# Substitutions in a minibinder against a bacterial four helix bundle protein

The target is a four helix bundle protein from bacteria.

Target sequence: MGKKYLQLNGIGAYKTAFHLSNYVWEIVVKWDFFTKDTVGKQFIRAVDSNSANIAEGFGRYSKKDKIKFYRYSFGSMKESLDWNEKAKTRNLITREQYQHILDALNNKLPIELNSLIKFTNEKLTI

Starting binder sequence: QSDNEELLEGAKERLEEYKEVKDTDKEKALQLLSNIAMLYLMLEENGADPGDYGFEEVERMVEEIQ

Predicted starting complex, target first:
Amino acid sequence: MGKKYLQLNGIGAYKTAFHLSNYVWEIVVKWDFFTKDTVGKQFIRAVDSNSANIAEGFGRYSKKDKIKFYRYSFGSMKESLDWNEKAKTRNLITREQYQHILDALNNKLPIELNSLIKFTNEKLTI
Amino acid sequence: QSDNEELLEGAKERLEEYKEVKDTDKEKALQLLSNIAMLYLMLEENGADPGDYGFEEVERMVEEIQ
């Protein structure tokens, strides 16, 4: 993809979600085919939706629509948390990997996403 | 590349696209201006120089095409 599209890496919530997607990708690609084709697909889809919803919201015209899509990222965050628990329970990730993903989803991304929503609501006057 | 450099590059690229579509696709033009506005507001919040444009110029552009 050329550089003339989606330049969102300067946005904290997007950057955190995007890095988390890549972190989970590097885990999943090492799994056997059956696990990749089942748990891996769902886990990747869920974590990729975090950044995708932010990107979708950013592309919308109105602050109301932007914020609506940013809020959808909370839904995909919850789904990602559920897959993280399943991956842990099924011994597919290490304790360190589990905690890294948990920290991003429970601590870092929610704060950054709330900040993005607040900023959009308060600052975007067009 | 720093966050502010990414924000500024993003604004410039979208401004280029805006110039291409402003006379033919009003809906897309408004979407681009809204995105550019967000990027300039973020640059200003960070204390960075938005260059020759800025949020005020975007406001005028929105008023012009509405």
């Amino acid at each position: 993809m050329g550089k003339k599209y989606l330049q969102l890496n300067g946005i904290g919530a997007y950057k955190t979600a995007f890095h988390l997607s890549n972190y989970v990708w590097e885990i999943v690609v090492k799994w056997d085919f059956f696990t990749k084709d089942t748990v891996g697909k769902q886990f990747i889809r869920a974590v990729d939706s975090n950044s995708a919803n932010i990107a979708e919201g950013f592309g919308r015209y109105s602050k109301k629509d932007k914020i609506k899509f940013y809020r959808y990222s909370f839904g995909s965050m919850k789904e990602s948390l559920d897959w993280n628990e399943k991956a842990k329970t099924r011994n597919l990730i290490t304790r360190e990997q589990y905690q890294h993903i948990l920290d991003a989803l429970n601590n870092k991304l929610p704060i950054e996403l709330n900040s993005l929503i607040k900023f959009t609501n308060e600052k975007l006057t067009i | 590349q720093s966050d502010n450099e990414e924000l500024l590059e993003g604004a410039k690229e979208r401004l280029e696209e805006y110039k291409e579509v402003k006379d033919t696709d009003k809906e897309k033009a408004l979407q681009l201006l809204s995105n550019i506005a967000m990027l300039y507001l973020m640059l200003e919040e960070n204390g960075a120089d938005p260059g020759d444009y800025g949020f005020e110029e975007v406001e005028r552009m929105v008023e012009e095409i509405q």

No experiments stand behind these structures or binding outcomes; all are computed predictions.

## Step 1: Q66L

Q66L versus the starting design, our first parent: much weaker predicted binding. Q66, the binder's last residue, hydrogen bonds to target Y61. Leucine's side chain cannot make that bond, and the mutant cannot be placed reliably on the target. The polar contact may therefore matter, and Q66 stays.

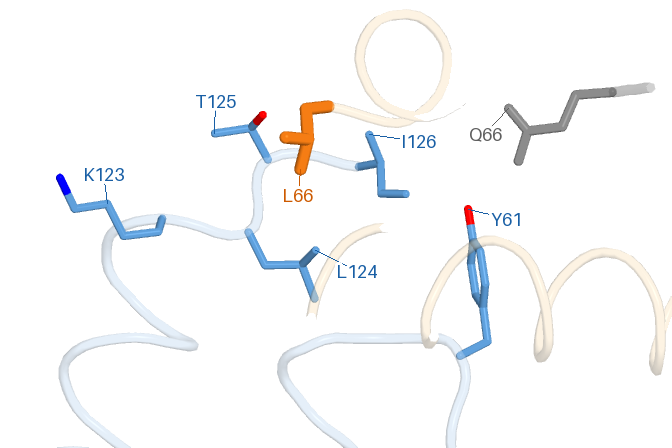
Q66L laid onto the parent's pose near target Y61 and K123 to I126, with the old side chain gray, the new one orange and target residues blue. These views use one predicted model apiece and draw its polar contacts as dashes; the text counts only contacts that most of the models share.

## Step 2: K28E

K28E, compared with the parent, is predicted to enhance affinity greatly. On binder helix 2, K28 has no stable partner, whereas E28 forms a salt bridge with target K3. Reversing the charge plausibly turns repulsion into attraction. Elsewhere, binder E6 and E13 gain hydrogen bonds to target Q7, while binder D3 leaves target G10. K28E is carried forward.

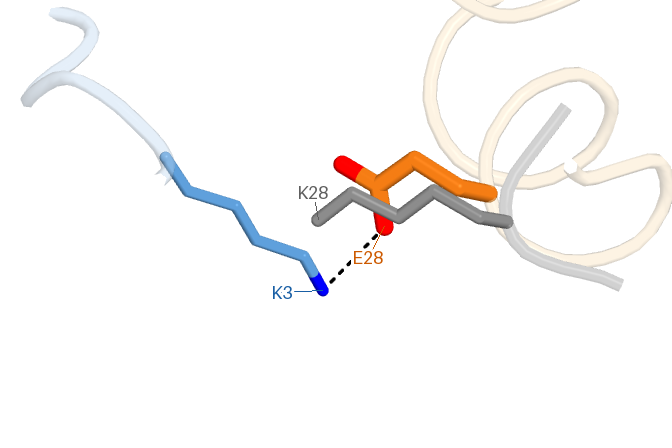
K28E beside target K3.

## Step 3: E59K

The E59K mutant is expected to bind more avidly than the parent. E59, on binder helix 3, only grazes target T125 and I126. K59 rests against I126, and binder F55 gains contact with T125. Lysine's long hydrocarbon stem may suit isoleucine, and its charge may suit the end of the target chain. E59K joins the parent.

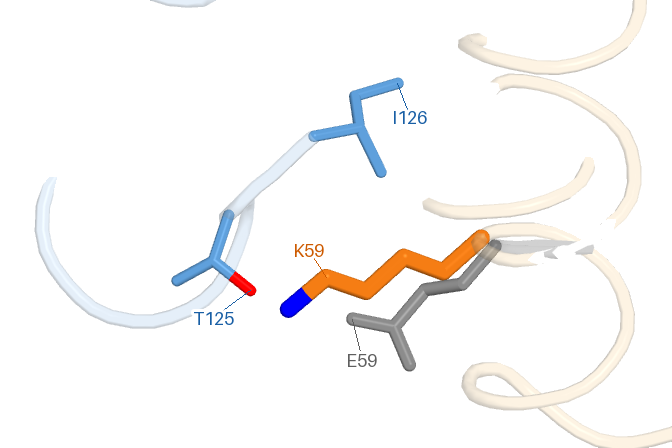
E59K with target T125 and I126.

## Step 4: F55Y

Per the model, binding after F55Y moves downward relative to the parent. F55, on binder helix 3, lies against target T125 and I126. Tyrosine keeps the I126 contact and hydrogen bonds to the side chain and backbone of T125. These bonds may not repay the cost of taking a hydroxyl out of water. F55 stays.

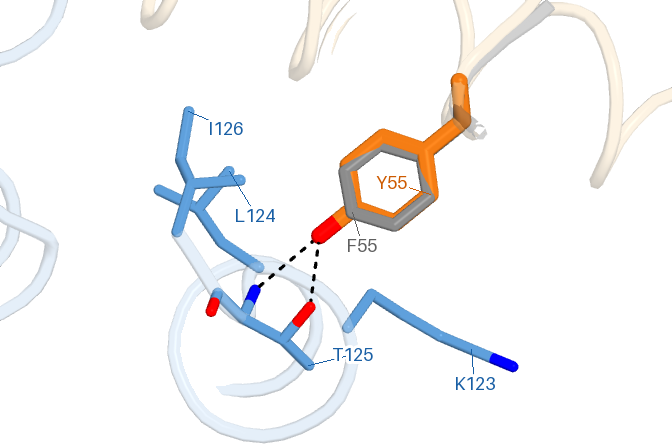
F55Y with target K123 to I126.

## Step 5: M38N

M38N versus the parent: much weaker in the prediction. From binder helix 2, M38 reaches target F58, K66, T120 and L124. The shorter, polar asparagine touches only F58 and L124, probably leaving a largely nonpolar hollow underfilled. Binder helix 1 also loses hydrogen bonds to target L6 and Q7. Methionine is retained.

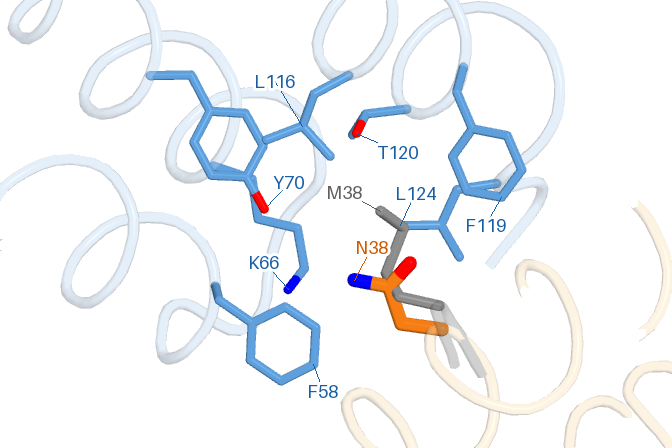
M38N among target F58, K66, F119, T120 and L124.

## Step 6: L30F

L30F, compared with the parent, is predicted to reduce affinity sharply. L30, on binder helix 2, sits against target Y61. Phenylalanine is also hydrophobic, but its rigid ring may be too bulky here. No dependable bound structure emerges to confirm this, and L30 is kept.

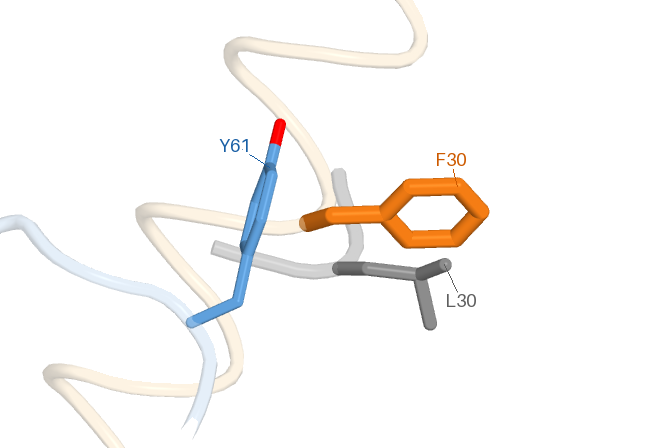
L30F beside target Y61.

## Step 7: E13K

The E13K mutant is expected to bind less avidly than the parent. E13, on binder helix 1, accepts a hydrogen bond from the backbone of target Q7. Lysine cannot take that role and merely brushes target Y5 and Q7. The links from binder R14 to target L6 and binder E28 to target K3 also disappear, suggesting a looser hold on this loop. E13 stays.

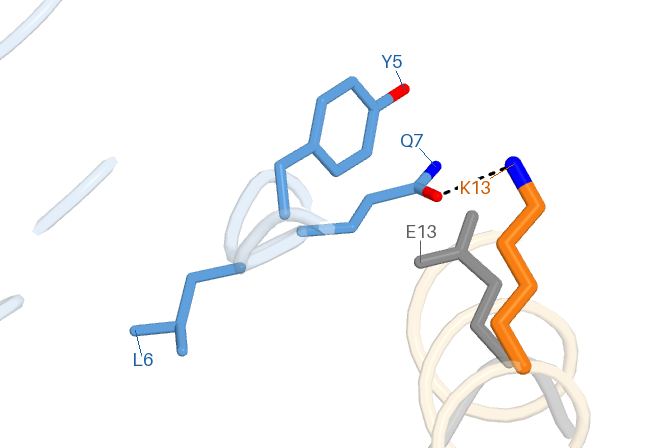
E13K with target Y5, L6 and Q7.

## Step 8: R14M

After R14M, modelled binding falls far below the parent's. R14, on binder helix 1, lies against target L6 and hydrogen bonds to the target backbone at L6 and Q7. Methionine preserves only the packing, so arginine's hydrogen bond donors appear important. Binder E6 and E13 also lose bonds to Q7, and binder E28 loses its salt bridge. R14 is retained.

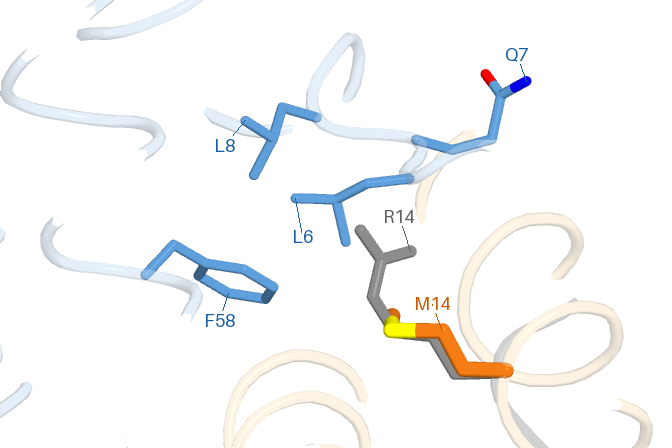
R14M with target L6, Q7, L8 and F58.

## Step 9: E45K

E45K versus the parent: weaker computed binding. E45, on binder helix 2, contacts target F119 and forms a salt bridge with target K123. Lysine still reaches F119 but replaces the bridge with a likely repulsion. Binder helix 1 also loses hydrogen bonds to target L6 and Q7. The parent is unchanged.

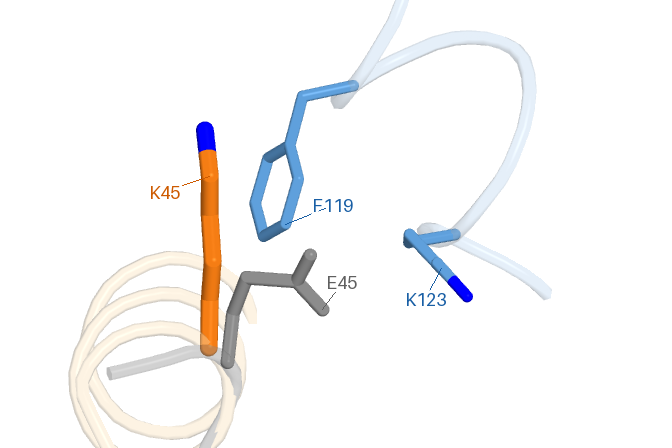
E45K with target F119 and K123.

## Step 10: N35L

N35L is predicted to reduce affinity greatly compared with the parent. N35, on binder helix 2, rests on target F58 and G59 and hydrogen bonds to target K66. With leucine, the binder's placement becomes uncertain. A branched, wholly nonpolar side chain may fit poorly beside the backbone and charged group here. The substitution is dropped.

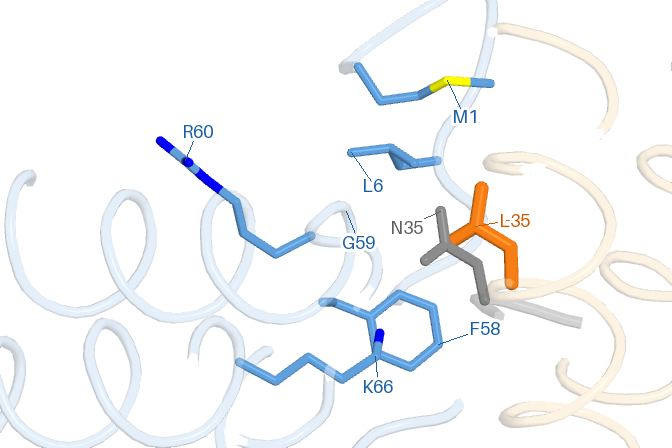
N35L near target F58, G59, R60 and K66.

## Step 11: N35Q

The N35Q mutant should, by prediction, bind more avidly than the parent. Glutamine keeps the contacts with target F58 and G59 but gives up the hydrogen bond to target K66, so that bond appears dispensable. Taken with N35L, this suggests that the site suits a polar amide, though the contacts do not explain glutamine's advantage. N35Q is carried forward.

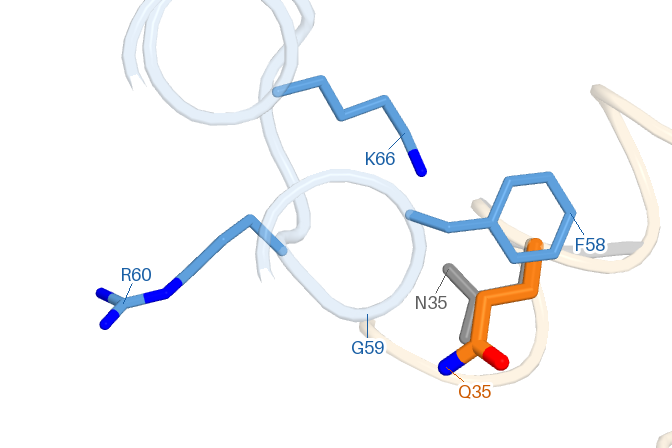
N35Q near target F58, G59, R60 and K66.

## Step 12: E6M

Per the model, binding after E6M moves neither clearly up nor down from the parent. E6, on binder helix 1, touches target N9 and hydrogen bonds through its own backbone to target Q7. Methionine trades that bond for packing across target Q7, N9 and G10, while binder R14 loses hold of target L6. Gains and losses along the helix may cancel. E6 stays.

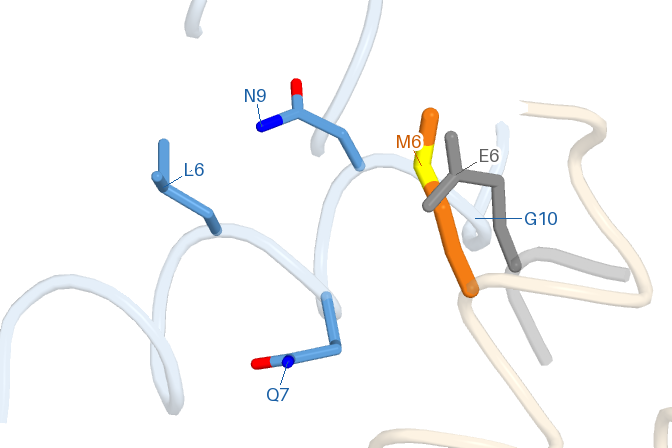
E6M with target L6, Q7, N9 and G10.

## Step 13: L41D

L41D versus the parent: far weaker predicted binding. L41, on binder helix 2, nestles against target F119, K123 and L124. Aspartate retains only F119, and binder F55 and K59 lose their contacts with the target's tail. Burying a short, charged side chain in this patch is probably costly, even with a lysine nearby. L41 is kept.

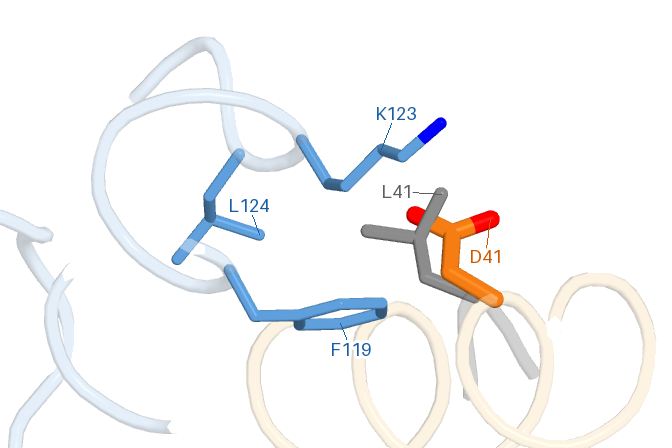
L41D with target F119, K123 and L124.

## Step 14: V62R

V62R, compared with the parent, is predicted to reduce affinity. V62, on binder helix 3, sits against target Y61. Arginine instead hydrogen bonds to Y61 and reaches target I126, while binder F55 loses target T125. Compact nonpolar packing seems worth more here than the added bond. V62 stays.

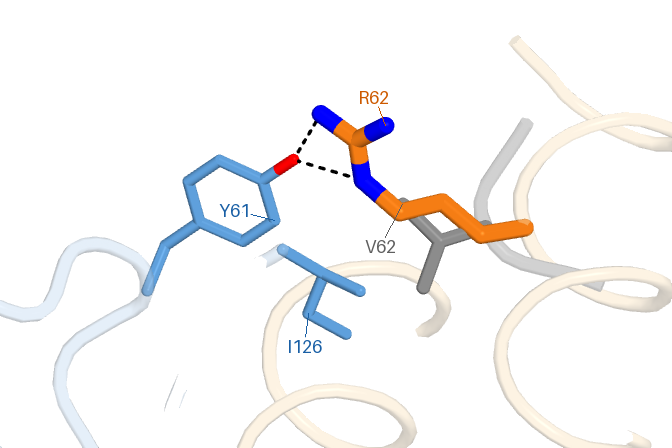
V62R with target Y61 and I126.

## Step 15: E6Q

The E6Q mutant is expected to bind about as well as the parent. Glutamine keeps both the contact with target N9 and the hydrogen bond to target Q7. That bond uses the binder's backbone, which may help explain why the charge is dispensable, as it also is in E6M. The parent keeps E6.

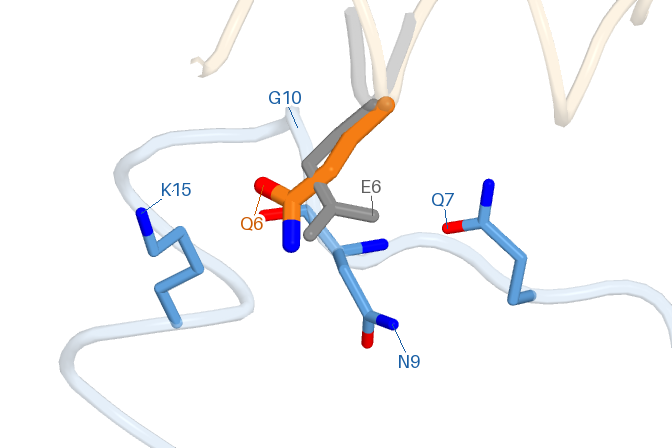
E6Q with target Q7, N9, G10 and K15.

## Step 16: Q31E

After Q31E, modelled binding stays roughly level with the parent's. Q31, on binder helix 2, only skims target G59 and Y61. Glutamate settles against Y61 but forms no salt bridge, and the extra contact apparently adds little. Q31 is retained.

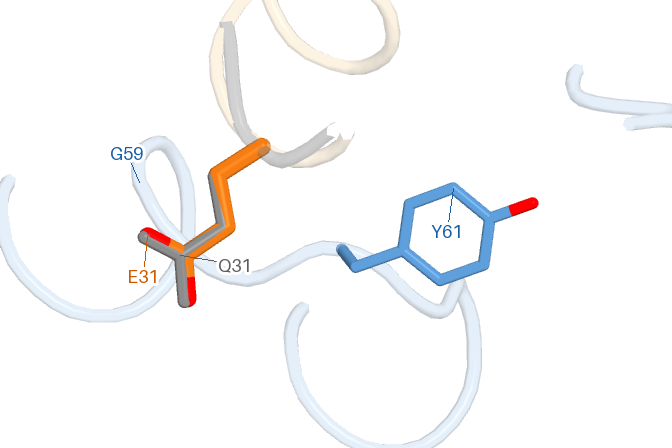
Q31E with target G59 and Y61.

## The design with K28E, E59K and N35Q

The best design overall carries these three substitutions. It is predicted to bind far more strongly than the starting design, and its interface is modelled with confidence.

Final binder sequence: QSDNEELLEGAKERLEEYKEVKDTDKEEALQLLSQIAMLYLMLEENGADPGDYGFEEVKRMVEEIQ

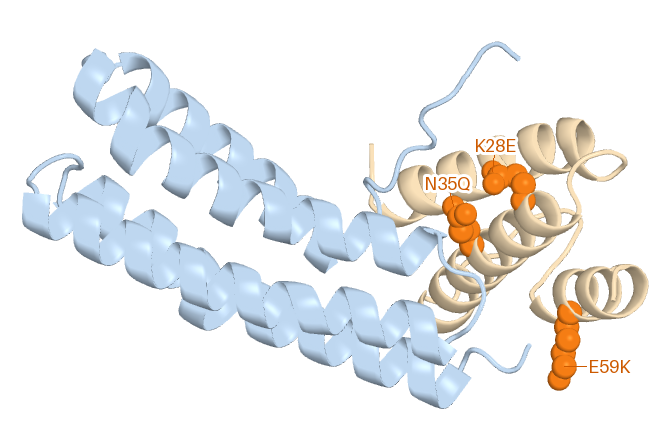
The final complex, with the target pale blue, the binder pale orange and the side chains from K28E, N35Q and E59K as orange spheres.

## What this target wants from a binder

The predictions favor a hydrophobic center on binder helix 2. M38 and L41 cover the target patch around F58, F119 and L124, and short polar or charged replacements fare badly. Binder L39 and M42 extend this surface but are untested. Around target Y61, the favored binder residues are aliphatic L30 and V62, with polar Q66. Binder F55 and K59 pack against the target's tail.

Around this center, the predictions favor specific polar partners. Binder E13 and R14 hold the target backbone at L6 and Q7, binder Q35 places an amide beside target F58 and G59, and binder E45 pairs with target K123. Glutamate is also preferred to lysine at binder position 28, although its bridge to target K3 is not among the final model's contacts. Binder positions 6 and 31 tolerate the substitutions tried.

The computed outcomes argue against lysine at binder positions 13 and 45, nonpolar replacements at 14, 35 and 66, and larger side chains at 30 and 62. They also caution against trading nonpolar packing for a hydrogen bond: F55Y and V62R both add bonds, yet both lower predicted affinity.